# Fitting a nanobody to the helical face of FlgB

This site on the putative flagellar basal-body rod protein FlgB from Magnetofaba australis posed a mixed chemical problem. Its helices presented leucines, methionines, glycine and alanine alongside charges of both signs, so a binder had to cover a greasy surface while accommodating its charged neighbours. All structures and binding outcomes here were computed, and none came from an assay.

Target sequence: MIKYESREVAPVEIPEAKMDIQVTNDHQLTQIALRGEFVYSTMPSFVHLIKKLHGSERYCVDLGKATRIDSSGMGALLLLRDLVGEDHTRVVLCNMQPRVRQTLIKANFHRLFTLSDACKSAA

Starting nanobody: QVQLQESGGGLVQAGGSLRLSCAASGNTFGLYIMGWYRQAPGKEREFVAAITRSGITLYADSVKGRFTISRDNAKNTVYLQMNSLKPEDTAVYYCASNLGEYWGQGTQVTVSS

Modelled complex:
């Protein structure tokens, strides 16, 4: 969890209790499970991760445990889309909670990504 | 190695307009998303706007309808048109590529009442 305690202590590693990222990866499918808040303060970890993911045919971002997404989080999803190809079928966003889903639909992400009720494997 | 150079900041009266520019140079091949962030004294840096190479835009709620981001891919330059400025928009504005992979040095925007 990220605690609000040390804004002035920039190099201190802060426990990331507010976001956890789990990745399963092979050449056919990369699954990224996000837990917690997908927002500006948690973007550096996500950006670092996705720059290492080139090489799968499809990508699935499981947002079932993502409780909040802001514009930075949405930008990170667009970055992922650009990094792996701008084909709307390459990246699936799934399991969105209603609030997160509405945020993404208001931003027209249903035109840019495949939105699904489940992050099914590429079978 | 990407260098980002902002320009266009300054002092402006509330209700006025400014246009910021950010020119990218160096190895610009991987600049997929370009954007602007800002930081007021004593506050955390916050997202303002971003634009993809294909022109998809995102805005912070606080600036929607007042700010417009655009980019010229041939010039590797991104722009932020800021209209109806408020004192609350006073901050150092930073250009960023790929959500913070590279940063500019910042340009000060001061909105006086």
């Amino acid at each position: 969890m990220i605690k609000y305690e040390s804004r002035e202590v920039a190099p201190v590693e802060i426990p990331e209790a507010k976001m956890d990222i789990q990745v399963t990866n092979d050449h056919q499918l990369t699954q990224i499970a996000l837990r917690g808040e997908f927002v500006y303060s948690t973007m550096p970890s996500f950006v670092h991760l996705i720059k290492k993911l080139h090489g799968s045919e499809r990508y699935c971002v499981d947002l079932g445990k993502a409780t909040r997404i802001d514009s930075s989080g949405m930008g990170a999803l667009l970055l992922l889309r650009d990094l792996v190809g701008e084909d709307h079928t390459r990246v699936v966003l799934c399991n969105m909670q209603p609030r997160v889903r509405q945020t993404l639909i208001k931003a027209n992400f249903h035109r840019l990504f495949t939105l699904s009720d489940a992050c099914k494997s590429a079978a | 190695q990407v260098q980002l150079q902002e320009s266009g900041g300054g002092l402006v009266q509330a209700g006025g307009s400014l246009r910021l520019s950010c020119a990218a140079s160096g190895n610009t091949f991987g600049l997929y998303i370009m954007g602007w962030y800002r930081q007021a004294p004593g506050k955390e840096r916050e997202f303002v706007a971003a634009i993809t190479r294909s022109g998809i835009t995102l805005y912070a709620d606080s600036v929607k309808g007042r700010f417009t981001i655009s980019r010229d891919n041939a010039k590797n330059t991104v722009y932020l048109q800021m209209n109806s400025l408020k004192p609350e928009d006073t901050a150092v504005y930073y250009c960023a590529s790929n959500l913070g992979e590279y940063w500019g040095q910042g340009t000060q925007v001061t909105v006086s009442s």

Numbering runs sequentially along each chain, not by an antibody scheme, and residues are the nanobody's unless marked as the target's. Each candidate was made from the template, the best design so far, and compared with it.

## 1. Tyr32 and Leu99

The first candidate changed tyrosine 32 to aspartate in CDR1 and leucine 99 to tyrosine in CDR3. Tyr32 had rested against target Leu79, Asp82 and Leu83, and Leu99 against target Val47, Gly75, Ala76 and Leu79. The variant behaved as a severely compromised binder in the predictions, with no reliable placement. Charge repulsion from target Asp82 or crowding at position 99 could have been responsible.

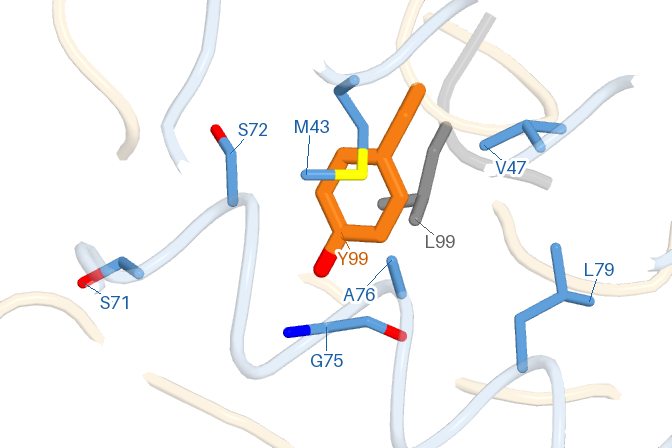
Leucine 99 to tyrosine near target Val47, Gly75, Ala76 and Leu79, with the old side chain gray, the new one orange and target residues blue. Only one of the repeated predictions is pictured each time, with dashes for its possible hydrogen bonds; the text goes by what most predictions agree on, which may be fewer bonds.

## 2. Leu58, Asn98 and Glu101

This candidate changed leucine 58 to methionine, asparagine 98 to isoleucine and glutamate 101 to aspartate. In CDR2, Leu58 had covered target Met74 and Leu78. In CDR3, Asn98 had grazed target Val47 and Leu79, while Glu101 formed a salt bridge with target Lys51. Predicted engagement waned sharply. No dependable complex emerged, and the three effects could not be separated.

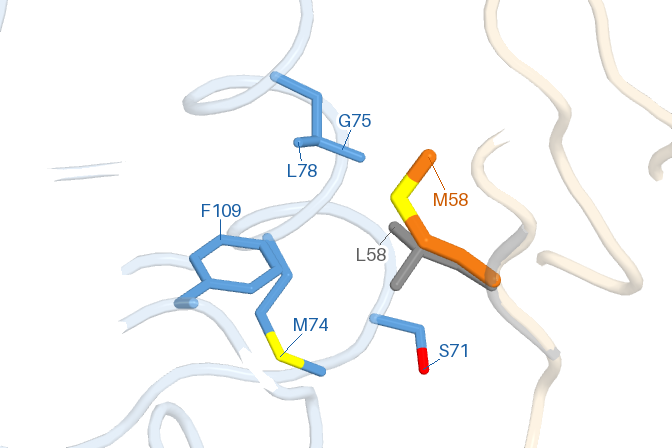
Leucine 58 to methionine, overlaid on the earlier pose near target Met74 and Leu78.

## 3. Ile56

Changing isoleucine 56 to threonine altered a CDR2 contact with target Leu112. The variant was expected to roughly equal the template, which was retained. Thr56 met target Leu78 and hydrogen-bonded to target Arg81, while Thr52 and Ser54 gained contacts with target Asp82. These gains plausibly offset the lost packing.

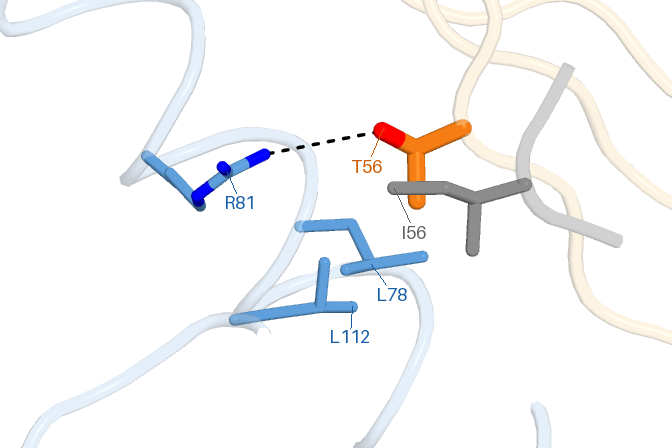
Isoleucine 56 to threonine beside target Leu78, Arg81 and Leu112.

## 4. Met34 and Asn98

This candidate paired methionine 34 to leucine with asparagine 98 to isoleucine. Met34, in CDR1, had no steady target contact, and Asn98 only a marginal one. Predicted binding was greatly reduced, with no trustworthy pose. Such sparse contacts did not explain the loss.

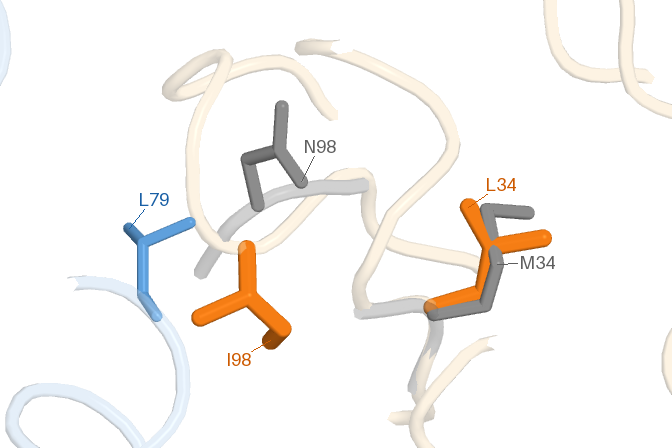
Asparagine 98 to isoleucine and methionine 34 to leucine, overlaid on the earlier pose near target Leu79.

## 5. Leu99

Next came leucine 99 to tyrosine alone, at the contact with target Val47, Gly75, Ala76 and Leu79. The variant was modelled as a far poorer binder and lacked a reliable pose. Glycine and alanine leave a shallow hollow on a helix, which probably suited leucine better than a long, rigid ring.

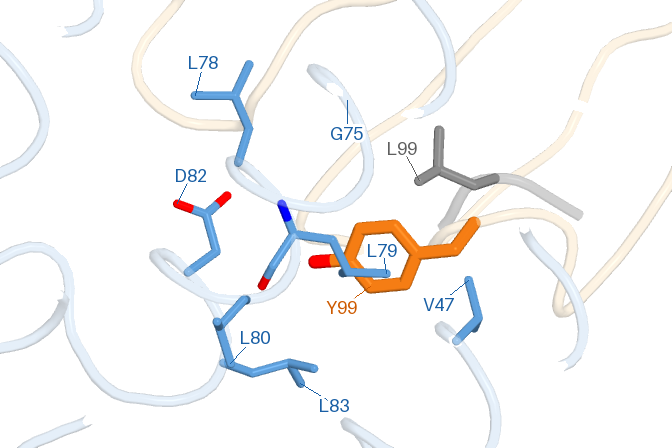
Leucine 99 to tyrosine, overlaid on the earlier pose near target Val47, Gly75 and Leu79.

## 6. Ile56

The mutation isoleucine 56 to tyrosine placed a ring at the contact with target Leu112. Predicted engagement intensified, and this candidate became the template. Tyr56 leaned on the same leucine, so the contacts offered no clear explanation.

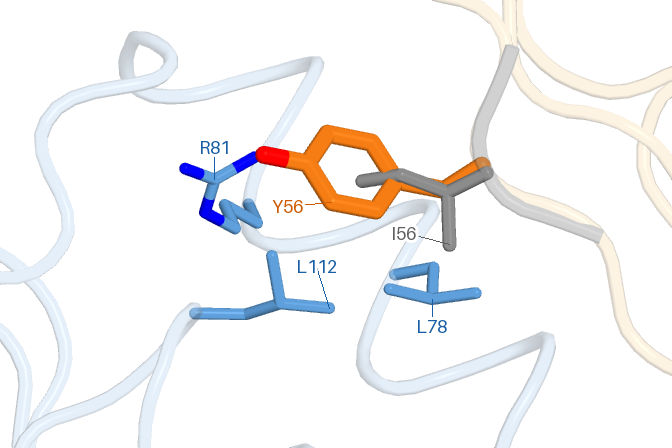
Isoleucine 56 to tyrosine beside target Leu78, Arg81 and Leu112.

## 7. Tyr32, Ile33 and Arg53

This candidate combined tyrosine 32 to glutamate, isoleucine 33 to threonine and arginine 53 to lysine. Tyr32 had spanned target Leu79, Asp82 and Leu83, Ile33 had covered target Gly75 and Leu79, and Arg53 had brushed target Asp82. The variant was expected to fall far short of the template.

Glu32 still met target Leu79 but put negative charge near target Asp82, and Thr33 only skimmed that leucine. Repulsion and lost packing probably outweighed Lys53's backbone hydrogen bond with the aspartate.

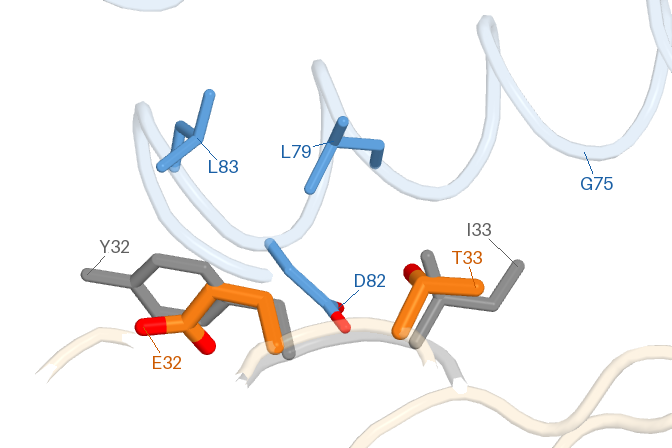
Tyrosine 32 to glutamate and isoleucine 33 to threonine near target Gly75, Leu79, Asp82 and Leu83.

## 8. Gly30 and Tyr32

CDR1 received glycine 30 to aspartate and tyrosine 32 to arginine. Gly30 had lacked a steady partner, while Tyr32 lay across target Leu79, Asp82 and Leu83. Predicted binding was enhanced, and both mutations entered the template.

Asp30 formed a salt bridge with target Lys51. Arg32 preserved the tyrosine's packing and paired with target Asp82, as Arg53 now did too. Matching charges without giving up packing probably helped, although neither mutation was tested alone.

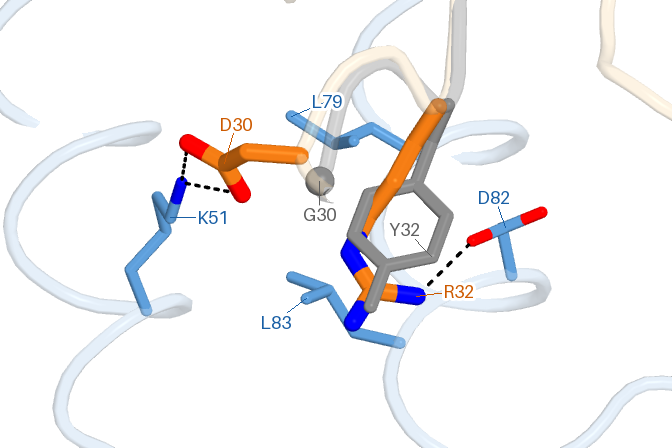
Tyrosine 32 to arginine and glycine 30 to aspartate near target Lys51, Leu79, Asp82 and Leu83.

## 9. Leu99

The mutation leucine 99 to tryptophan enlarged the side chain facing target Val47, Gly75, Ala76 and Leu79. The variant behaved as a much weaker binder in the modelling and found no dependable placement. Like tyrosine, tryptophan was probably too bulky here.

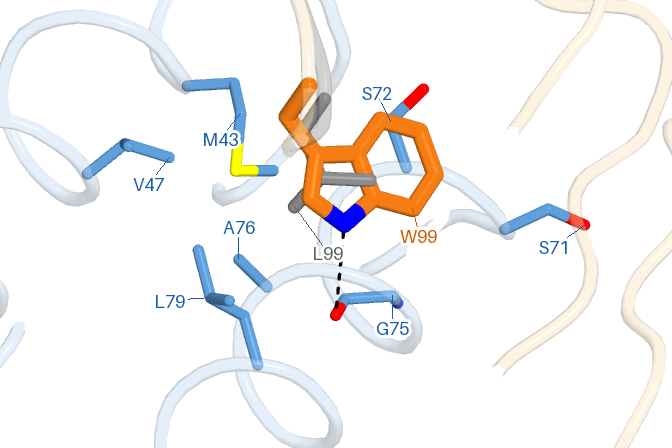
Leucine 99 to tryptophan near target Met43, Val47, Gly75, Ala76 and Leu79.

## 10. Phe29, Ile33 and Tyr56

This candidate carried phenylalanine 29 to aspartate, isoleucine 33 to leucine and tyrosine 56 to valine. Phe29 had no stable target contact, Ile33 covered target Gly75 and Leu79, and Tyr56 met target Leu112. Computed engagement strengthened, and all three were carried forward.

Asp29 grazed target Lys51, Leu33 kept its predecessor's partners, and Val56 reached both target Leu78 and Leu112. Framework Asp61 gained a salt bridge with target Lys106, and Leu99 reached target Met43. The gain may have reflected better overall seating and could not be assigned to one mutation.

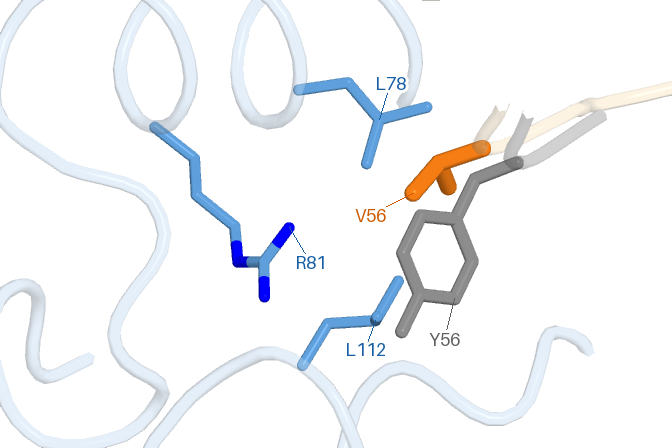
Tyrosine 56 to valine beside target Leu78, Arg81 and Leu112.

## 11. Tyr59

The mutation tyrosine 59 to asparagine altered a CDR2 residue that by now only brushed target Ser71. The variant was expected to bind about as well as the template, which stayed. Asn59 kept that faint contact, suggesting the ring contributed little, although Leu58 lost touch with target Leu78.

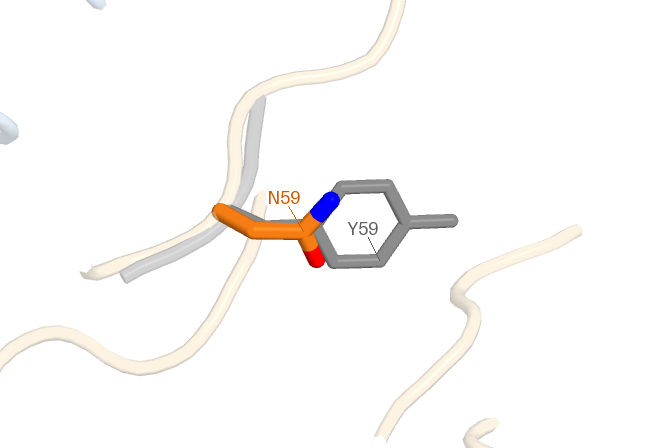
Tyrosine 59 to asparagine, with no target residue close enough to draw.

## 12. Arg32 and Val56

This candidate joined arginine 32 to lysine with valine 56 to threonine. Arg32 had lain along target Leu79, Asp82 and Leu83, bonding to the aspartate's side chain and backbone. Val56 had touched target Leu78 and Leu112. Predicted binding was reduced.

Thr56 kept both partners. Lys32 retained the salt bridge but lost the backbone bond and target Leu79, and Arg53's bridge disappeared. Arginine's broad, multi-donor tip may have mattered beyond its charge, though threonine could also have contributed.

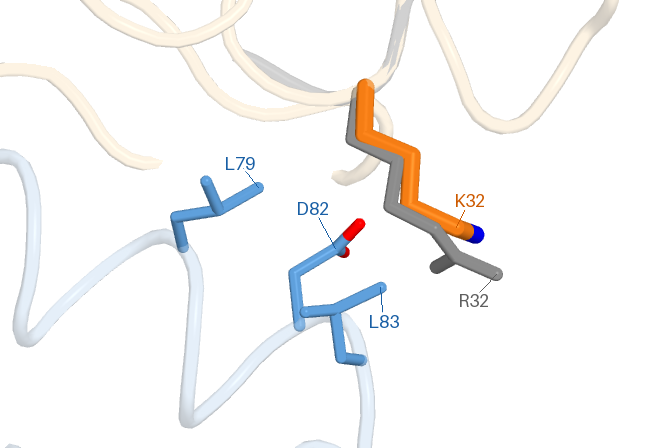
Arginine 32 to lysine beside target Leu79, Asp82 and Leu83.

## 13. Asn98

Here asparagine 98 to isoleucine was made alone, where Asn98 now rested on target Leu79. The variant was modelled as a severely compromised binder. Ile98 held no steady contact, and Ser54 lost its hydrogen bond to target Glu86. The branched side chain may have reshaped CDR3, which could also account for candidates 2 and 4.

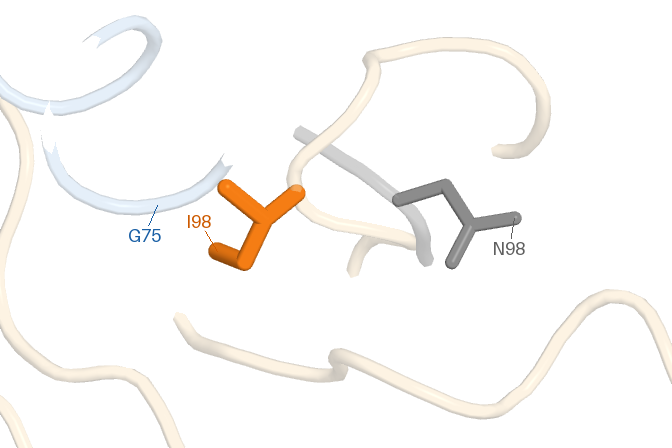
Asparagine 98 to isoleucine near target Gly75, with the old binder overlaid on the new pose.

## 14. Asp29

The mutation aspartate 29 to asparagine removed a charge that grazed target Lys51. Predicted engagement persisted essentially unchanged, and the template was kept. Asn29 made the same glancing contact, so the charge apparently mattered little.

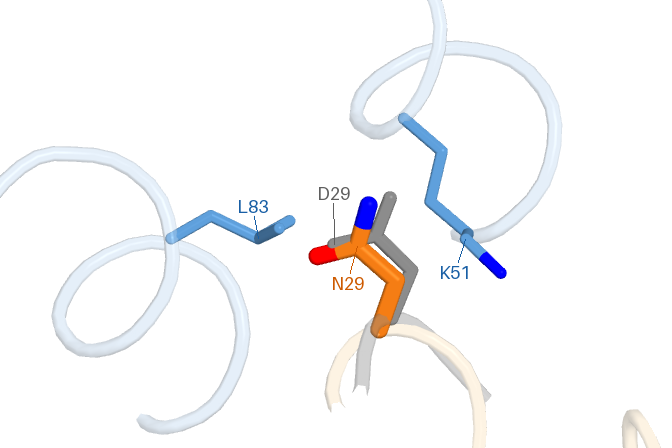
Aspartate 29 to asparagine near target Lys51 and Leu83.

## 15. Asn98 and Leu99

CDR3 received asparagine 98 to glycine and leucine 99 to arginine. Asn98 had touched target Leu79, and Leu99 target Met43, Val47, Gly75 and Ala76. The variant was expected to fall far below the template and had no credible pose. Glycine may have loosened the loop, while arginine would have brought charge into a nonpolar hollow.

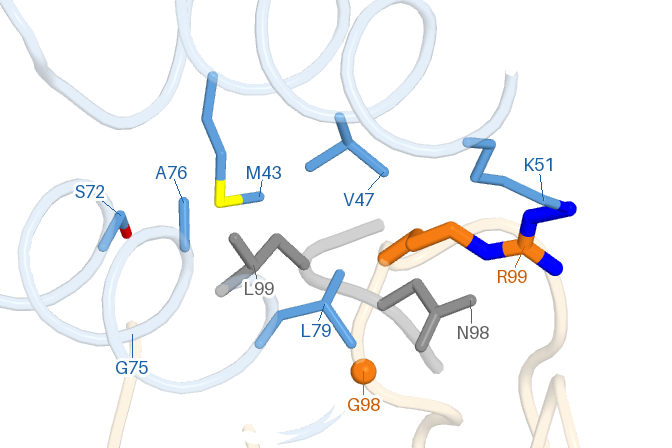
Leucine 99 to arginine and asparagine 98 to glycine near target Met43, Val47, Gly75, Ala76 and Leu79.

## 16. Tyr59 and Leu99

This candidate combined tyrosine 59 to leucine with leucine 99 to phenylalanine. Tyr59 had skimmed target Ser71, and Leu99 had nestled among target Met43, Val47, Gly75 and Ala76. Predicted binding dropped steeply. Leu59 kept the faint contact, and Phe99 kept its predecessor's partners while adding target Ser72. The contacts did not explain the drop, though earlier aromatic substitutions pointed to position 99.

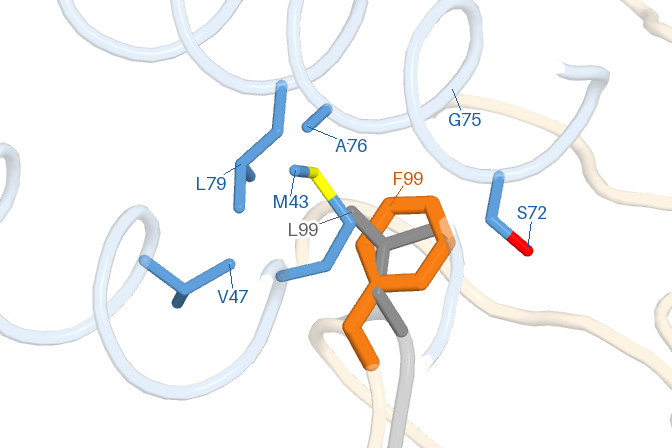
Leucine 99 to phenylalanine near target Met43, Val47, Ser72, Gly75 and Ala76.

## The resulting design

Candidate 10 was the best overall, with a confidently modelled interface and far better predicted binding than the start. It carried Asp29, Asp30, Arg32, Leu33 and Val56.

Final sequence: QVQLQESGGGLVQAGGSLRLSCAASGNTDDLRLMGWYRQAPGKEREFVAAITRSGVTLYADSVKGRFTISRDNAKNTVYLQMNSLKPEDTAVYYCASNLGEYWGQGTQVTVSS

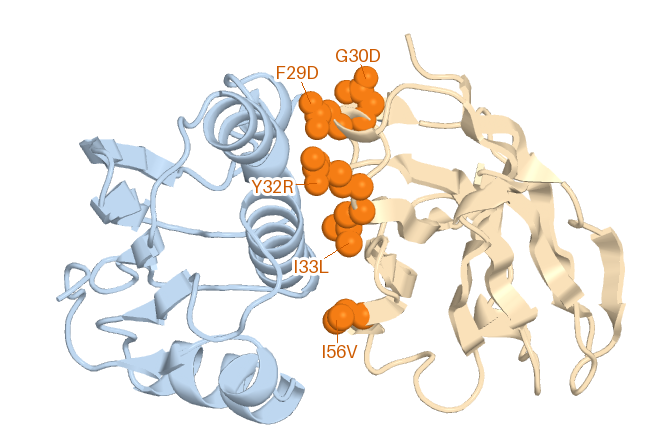
The final complex, with the target pale blue, the binder pale orange and side chains differing from the start as orange spheres.

## What this target wants

The predictions favored a compact nonpolar centre: Leu99 over target Met43, Val47, Gly75 and Ala76, Leu33 on target Gly75 and Leu79, and Val56 and Leu58 around target Leu78. Framework Tyr37 and Trp103 flanked target Tyr40. Around this centre they favored complementary charges, with Arg32 and Arg53 at target Asp82, Asp30 and Glu101 at target Lys51, and Asp61 at target Lys106.

Positions 29, 56 and 59 tolerated some variation. The predictions argued against aromatic rings at 99 and isoleucine at 98 and, from combined mutations only, against arginine at 99 and acids or lysine at 32.